# Shaping a nanobody against a secreted protein

The target is a secreted protein: MKNWLLAVGLLAIGGQALAAAKPCEELKSEIDAKLKAKGVSGYSLEVVDKGAAGSAKVVGTCDGGRKEIVYSRK

The starting nanobody, numbered sequentially: QVQLVESGGGLVQAGGSLRLSCAASGSISSIDEMGWYRQAPGKERELVAAILLSNGSPYYADSVKGRFTISRDNAKNTVYLQMNSLKPEDTAVYYCAALEIRGDYSYWGQGTQVTVSS

Predicted complex (target, then binder):
């Protein structure tokens, strides 16, 4: 069995933490596009101040951590 | 990978009740929300009810509020849809869905037929 193909693809896992620095509009668009690509409908995404999510699900942080994107159903 | 198994569909007279079950298995720790969608012939699939797994918050479409109740059994990784006061317009294939909101995947059951006769 040839094992020389093993270790090539492990480099990218740590980069996702950097998304918190994103402009909120950009992050919201990315989340929306992924939800639509998965066939999900009937949701709302809103940008709120950090800590203002209430019962909504926080699904991202943006604007240097000052804002959050919250997911809810509509 | 997540597998969803639906049960509980069938034929019922208007005014009757059915309870749908959706059991989830596999790598379920990444799932943020589970819910029920339905699709009637010639119509778009529509959200019926959903529940956030983190805190149990439910959501209902206006057309089913007061008649349907979504609930969760944390110990069995199972979500239920109690459907009361059924109407002919509730006739559809009902699909269980499990959603990774930020992840790459949503998971869907094969659907269970609900038929409400007048």
């Amino acid at each position: 069995m040839k094992n020389w193909l093993l270790a090539v693809g492990l480099l990218a896992i740590g980069g996702q933490a950097l998304a918190a620095a994103k402009p909120c509009e950009e992050l919201k668009s990315e989340i929306d596009a992924k939800l639509k690509a998965k066939g999900v409908s009937g949701y709302s995404l809103e940008v709120v101040d950090k800590g203002a999510a209430g019962s909504a699900k926080v699904v991202g942080t943006c604007d240097g951590g000052r804002k959050e994107i919250v997911y809810s159903r509509k | 990978q997540v597998q969803l198994v639906e049960s509980g569909g069938g034929l019922v007279q208007a005014g009757g009740s059915l309870r749908l079950s959706c059991a989830a298995s596999g790598s379920i720790s990444s799932i943020d929300e589970m819910g029920w969608y339905r699709q009637a012939p010639g119509k778009e699939r529509e959200l019926v009810a959903a529940i956030l797994l983190s805190n149990g918050s439910p959501y209902y479409a206006d057309s089913v509020k007061g008649r349907f109740t979504i609930s969760r059994d944390n110990a069995k990784n199972t979500v239920y849809l109690q459907m009361n006061s059924l109407k002919p317009e509730d006739t559809a294939v009902y699909y269980c869905a499990a959603l990774e909101i930020r992840g790459d995947y949503s998971y869907w059951g094969q659907g269970t037929q609900v038929t409400v006769s007048s």

All structures and outcomes here are computed, not measured by experiment.

## The CDR3 loop

Q: Would you expect Y105D to loosen the binder's hold on the target?

A: No, the predicted hold is about unchanged. Tyrosine and aspartate both only graze target K38, so the added charge apparently finds little to do. The starting design remains the baseline.

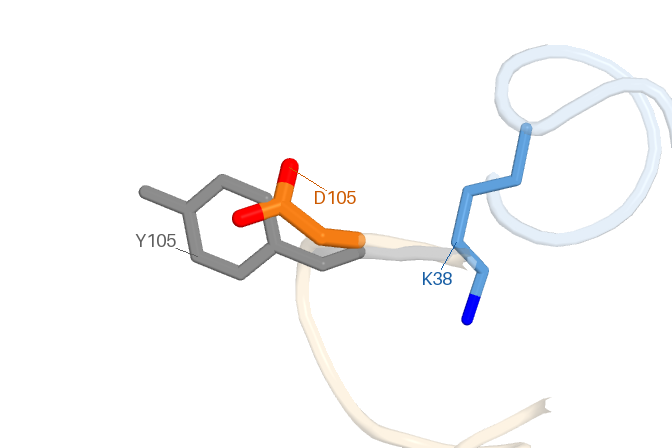
Y105D beside target K38, with the old side chain gray, the new one orange and target residues blue. Dashes in these pictures mark polar contacts in a single prediction; some don't hold up in repeat predictions, and the text doesn't count them.

Q: Is the R102Y candidate going to bind the target worse?

A: Yes, it is predicted to. Binder R102 rests against target I31 and V59 and hydrogen-bonds to V59's backbone. Tyrosine gives no reliable pose, perhaps because a rigid ring cannot copy arginine's flexible reach. The baseline stands.

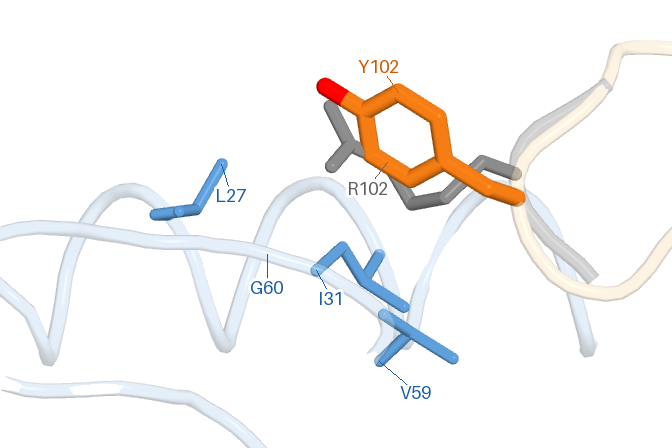
R102Y with target L27, I31, V59 and G60.

Q: Is D104L expected to enhance or reduce affinity?

A: It is expected to enhance it. Aspartate forms a salt bridge with target K34, whereas leucine nestles against I31, K34 and L35 on the target's helix and V59 on a strand. Covering this greasy patch seems worth more than the charge pair.

Other contacts shift too: binder Y37 gains target V40 and S41, while binder L99 leaves target L35. D104L joins the baseline.

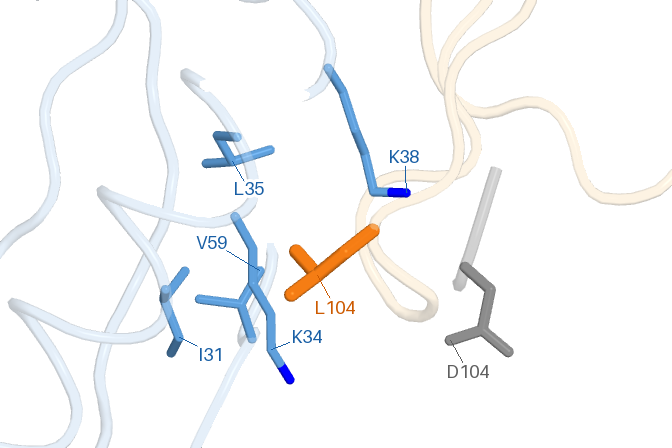
D104L with target I31, K34, L35, K38 and V59, the old binder overlaid on the new pose.

Q: If we make L99Q and Y105F, do we lose affinity?

A: Yes, predicted affinity falls sharply, and no dependable pose emerges. Glutamine puts a polar group where binder L99 meets the nonpolar target V40, while Y105 has no stable contact to lose. Either replacement could be responsible, and neither is kept.

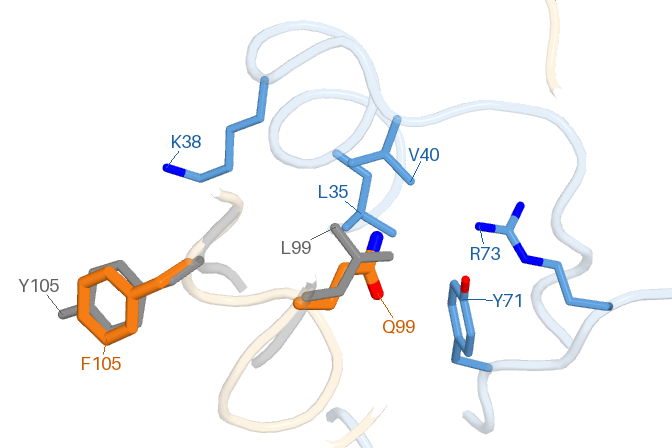
L99Q and Y105F overlaid on the earlier pose, with target L35, K38, V40, Y71 and R73.

## CDR2 and CDR3

Q: What happens to binding if we go with A50D and I101V?

A: Modelled binding gets weaker. Binder A50 only brushes target R73, and aspartate makes a salt bridge with it. Valine at 101 keeps isoleucine's contacts with target K57 and Y71, though with one carbon fewer. These contacts don't explain the decline, and the pair is dropped.

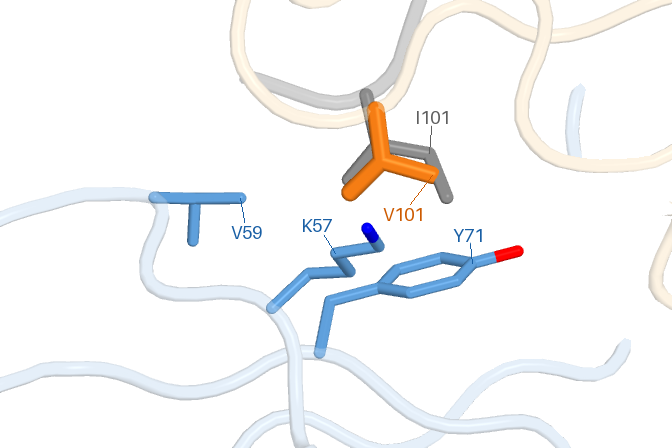
I101V with target K57, V59 and Y71.

Q: How does the Y59M candidate fare against the baseline?

A: It fares worse in the prediction. Binder Y59 lies against target R73 and K74, but methionine reaches only R73. A flat ring may suit these long side chains better, so tyrosine stays.

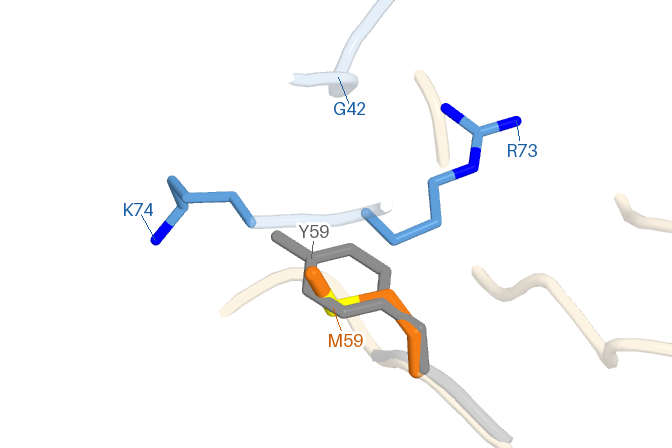
Y59M with target G42, R73 and K74.

Q: Would you expect Y105F alone to loosen the hold?

A: Yes, the computed hold loosens greatly, and the binder cannot be placed with confidence. Y105 has no lasting target contact, so the interface doesn't explain why removing its hydroxyl matters. The replacement is discarded, and its effect means L99Q cannot be judged from the earlier pair.

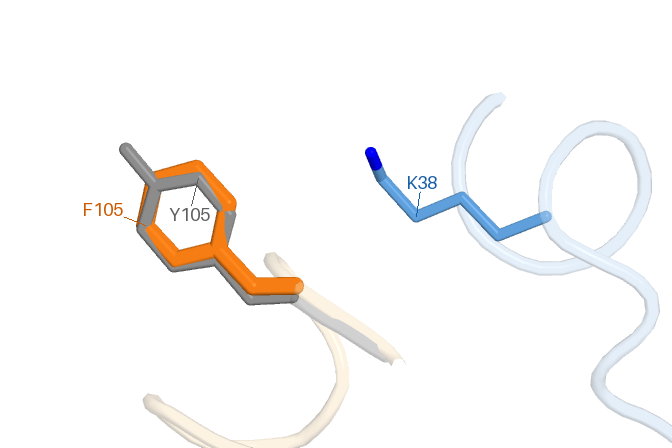
Y105F overlaid on the earlier pose, beside target K38.

Q: Is a candidate with Y59W and I101V going to bind worse?

A: Yes, far worse by prediction, with no trustworthy pose. The pair enlarges the ring facing target R73 and K74 and trims the side chain against target K57 and Y71. Their effects cannot be separated here, and the baseline is unchanged.

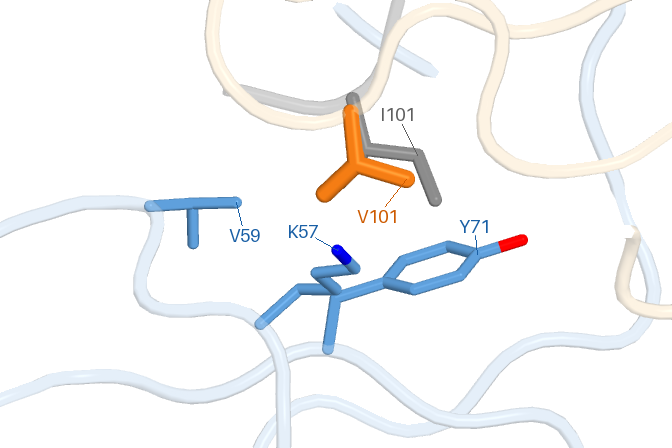
I101V, one of the two replacements, with target K57, V59 and Y71.

## The CDR1 acids and CDR3

Q: Are E33D and S106D together expected to enhance or reduce affinity?

A: They are expected to reduce it greatly, and the pose becomes uncertain. Binder E33 hydrogen-bonds to target Y71 and forms a salt bridge with R73, which the shorter aspartate may struggle to reach. S106D also puts a charge near the nonpolar target V40. Neither carries forward.

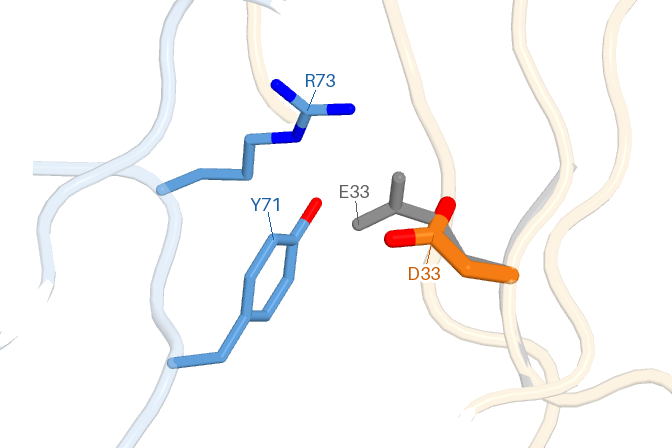
E33D overlaid on the earlier pose, with target Y71 and R73.

Q: If we make E33D and L104V, do we lose affinity?

A: Yes, the modelled loss is large, again without a reliable pose. Both side chains get shorter, one facing target Y71 and R73, the other the patch around target I31 and L35. Lost reach is plausible at either site, and both replacements are set aside.

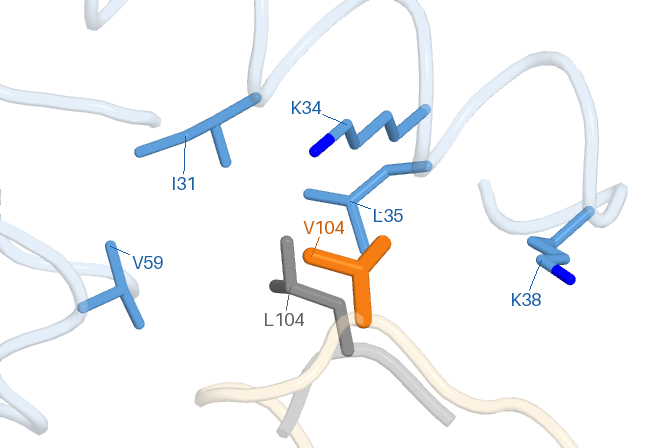
L104V with target I31, K34, L35, K38 and V59.

Q: What happens to binding with D32T and L99F?

A: Predicted binding gets much weaker, with no convincing pose. Threonine lacks the charge for binder D32's salt bridge to target K57, and phenylalanine adds bulk where L99 meets target V40. The blame cannot be divided, and the baseline stays.

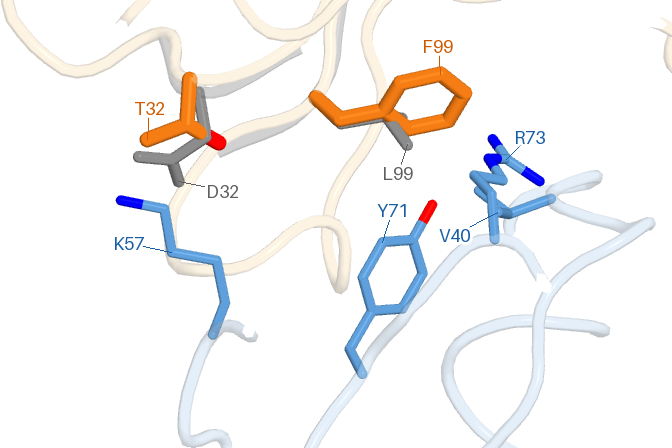
D32T and L99F overlaid on the earlier pose, with target V40, K57, Y71 and R73.

Q: How does E33R fare against the baseline?

A: It fares far worse in the model, which finds no settled pose. Glutamate pairs with target R73 and hydrogen-bonds to Y71, whereas arginine would bring positive charge to an already positive surface. Repulsion is a likely cause, and E33 stays.

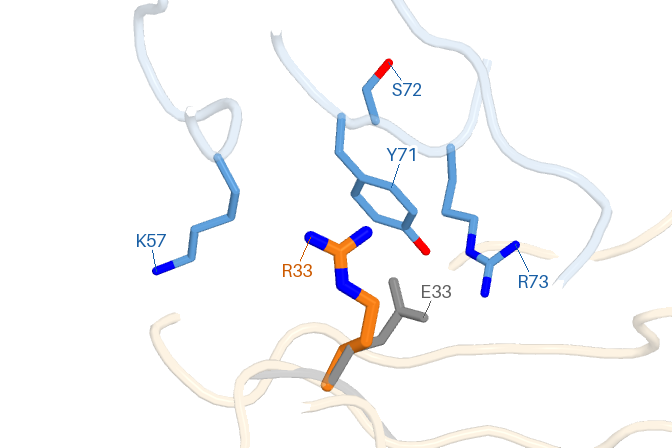
E33R overlaid on the earlier pose, with target K57, Y71, S72 and R73.

## CDR3 along the target's helix and strands

Q: Would you expect S106A to loosen the hold?

A: No, the predicted hold tightens. Serine and alanine both just skim target K38 and V40, but binder Y105 now leans on K38. A nonpolar group may sit more comfortably here, though the contacts offer only a partial explanation. S106A enters the baseline.

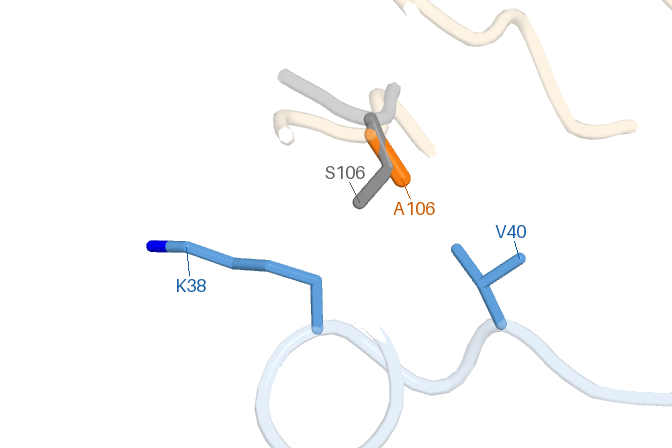
S106A with target K38 and V40.

Q: Is the L104M candidate going to bind worse?

A: Yes, according to the prediction. Methionine keeps target I31, K34 and L35 but loses V59. Leucine's branched tip seems better shaped to span helix and strand, so it is retained.

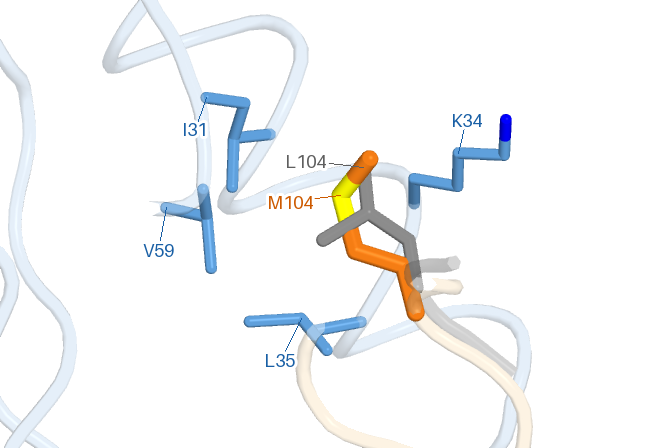
L104M with target I31, K34, L35 and V59.

Q: Are I101L and A106V together expected to enhance or reduce affinity?

A: They are expected to enhance it. Leucine at 101 adds target V59 to the existing K57 and Y71 contacts, and valine at 106 presses on target K38 and V40, which alanine hardly reaches. Both appear to fill space more fully.

Binder L99 also gains target Y71, and L104 hydrogen-bonds through its backbone to target K38. Binder Y59 loses a hydrogen bond to target K74's backbone, and Y105 eases off K38. Both replacements join the baseline.

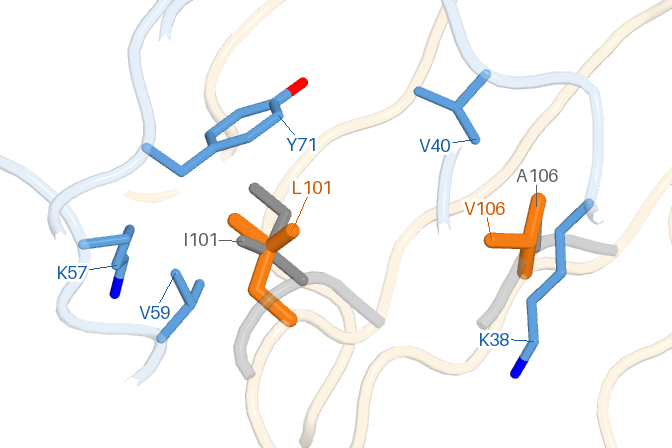
I101L and A106V with target K38, V40, K57, V59 and Y71.

## The CDR2 edge and the CDR3 core

Q: If we make Y59I and Y105P, do we lose affinity?

A: Yes, computed affinity drops steeply. Isoleucine still meets target R73, and proline, like tyrosine, grazes target K38. However, packing is lost between binder D32 and target K57, L99 and target V40, and L104 and target I31. Proline may distort the loop, but it is not tested alone. Neither replacement is kept.

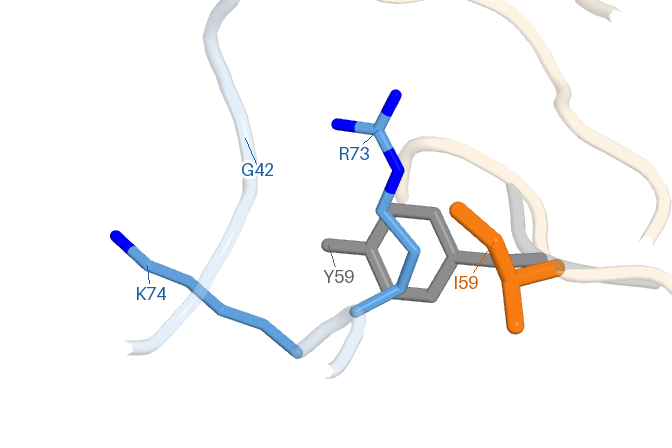
Y59I with target G42, R73 and K74.

Q: What happens to binding if we go with L101I?

A: Predicted binding weakens. Isoleucine keeps target K57 and Y71 but misses V59, and binder L99 loses target Y71. This reversal shows that leucine contributes in its own right, probably because it branches farther from the backbone. L101 stays.

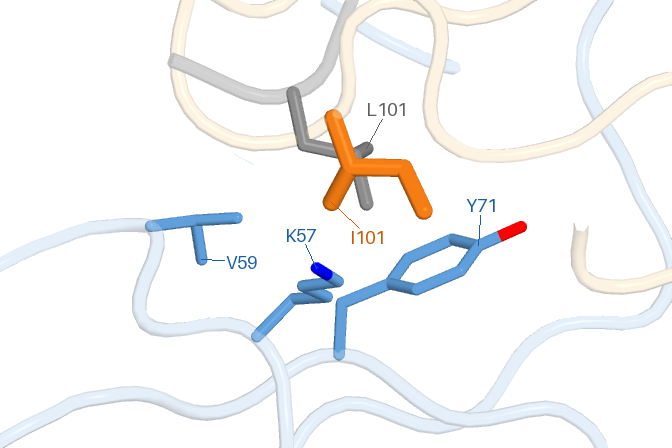
L101I with target K57, V59 and Y71.

Q: How does a candidate with G103S and L104D fare against the baseline?

A: It is predicted to fare far worse. Serine loses glycine's faint contact with target K38. Aspartate touches only target K34, giving up leucine's contacts with I31, L35 and V59 and its backbone hydrogen bond to K38, although binder Y105 returns to K38. This fits the earlier preference for leucine, but G103S may contribute too. Both are dropped.

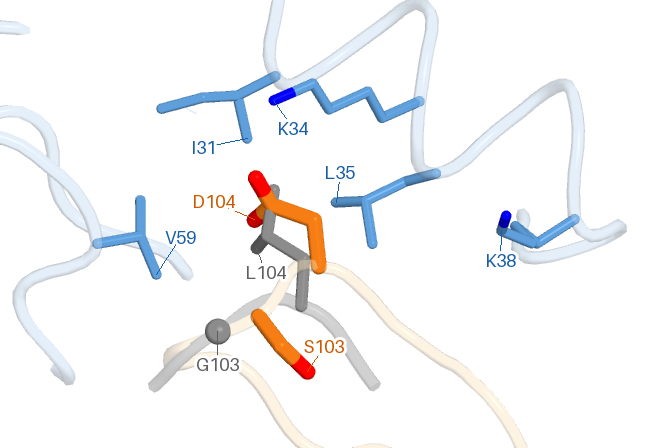
G103S and L104D with target I31, K34, L35, K38 and V59.

Q: Would you expect Y59W alone to loosen the hold?

A: Yes, the modelled hold loosens. Tyrosine now rests only on target R73, while tryptophan adds packing on K74 and a hydrogen bond to its backbone. The extra contacts don't account for the result, and Y59 remains.

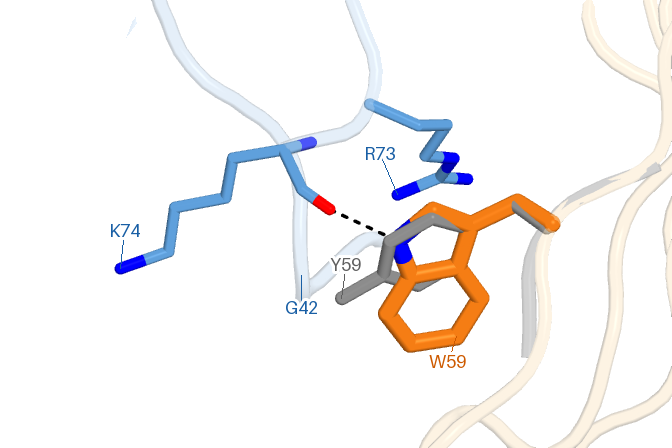
Y59W with target G42, R73 and K74.

## What this target wants

The best design carries I101L, D104L and S106V: QVQLVESGGGLVQAGGSLRLSCAASGSISSIDEMGWYRQAPGKERELVAAILLSNGSPYYADSVKGRFTISRDNAKNTVYLQMNSLKPEDTAVYYCAALELRGLYVYWGQGTQVTVSS

It is predicted to bind far better than the start, with moderate confidence in the modelled interface.

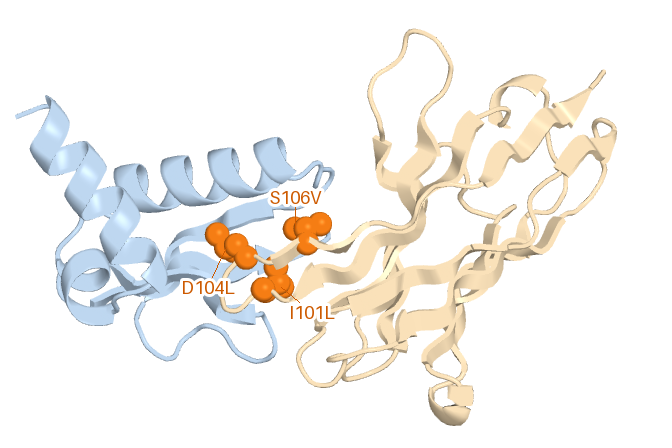
The final complex, with the target pale blue, the binder pale orange and side chains that differ from the start as orange spheres.

The predictions favor a branched, nonpolar core in CDR3. Leucine at 104 covers target I31, K34, L35 and V59, and leucine at 101 spans target K57, V59 and Y71. Alanine beats serine at 106, and valine, tested only alongside I101L, reaches target K38 and V40. Binder L99 sits against target V40 and Y71, though its replacements are never tested alone.

Around that core, the favored design keeps two acids, D32 for target K57 and E33 for target Y71 and R73, plus tyrosine at 59 against R73. The framework helps too: binder Y37 and L47 meet the target's V40–G42 loop and R73, and W108 hydrogen-bonds to target K38's backbone.

The predictions argue against a positive charge at 33, methionine or tryptophan at 59, isoleucine at 101, tyrosine at 102, aspartate or methionine at 104, and phenylalanine at 105. Although this surface is rich in lysine, an acid does not suit every site: beside target K34, the model favors a leucine covering the nonpolar patch over a salt bridge.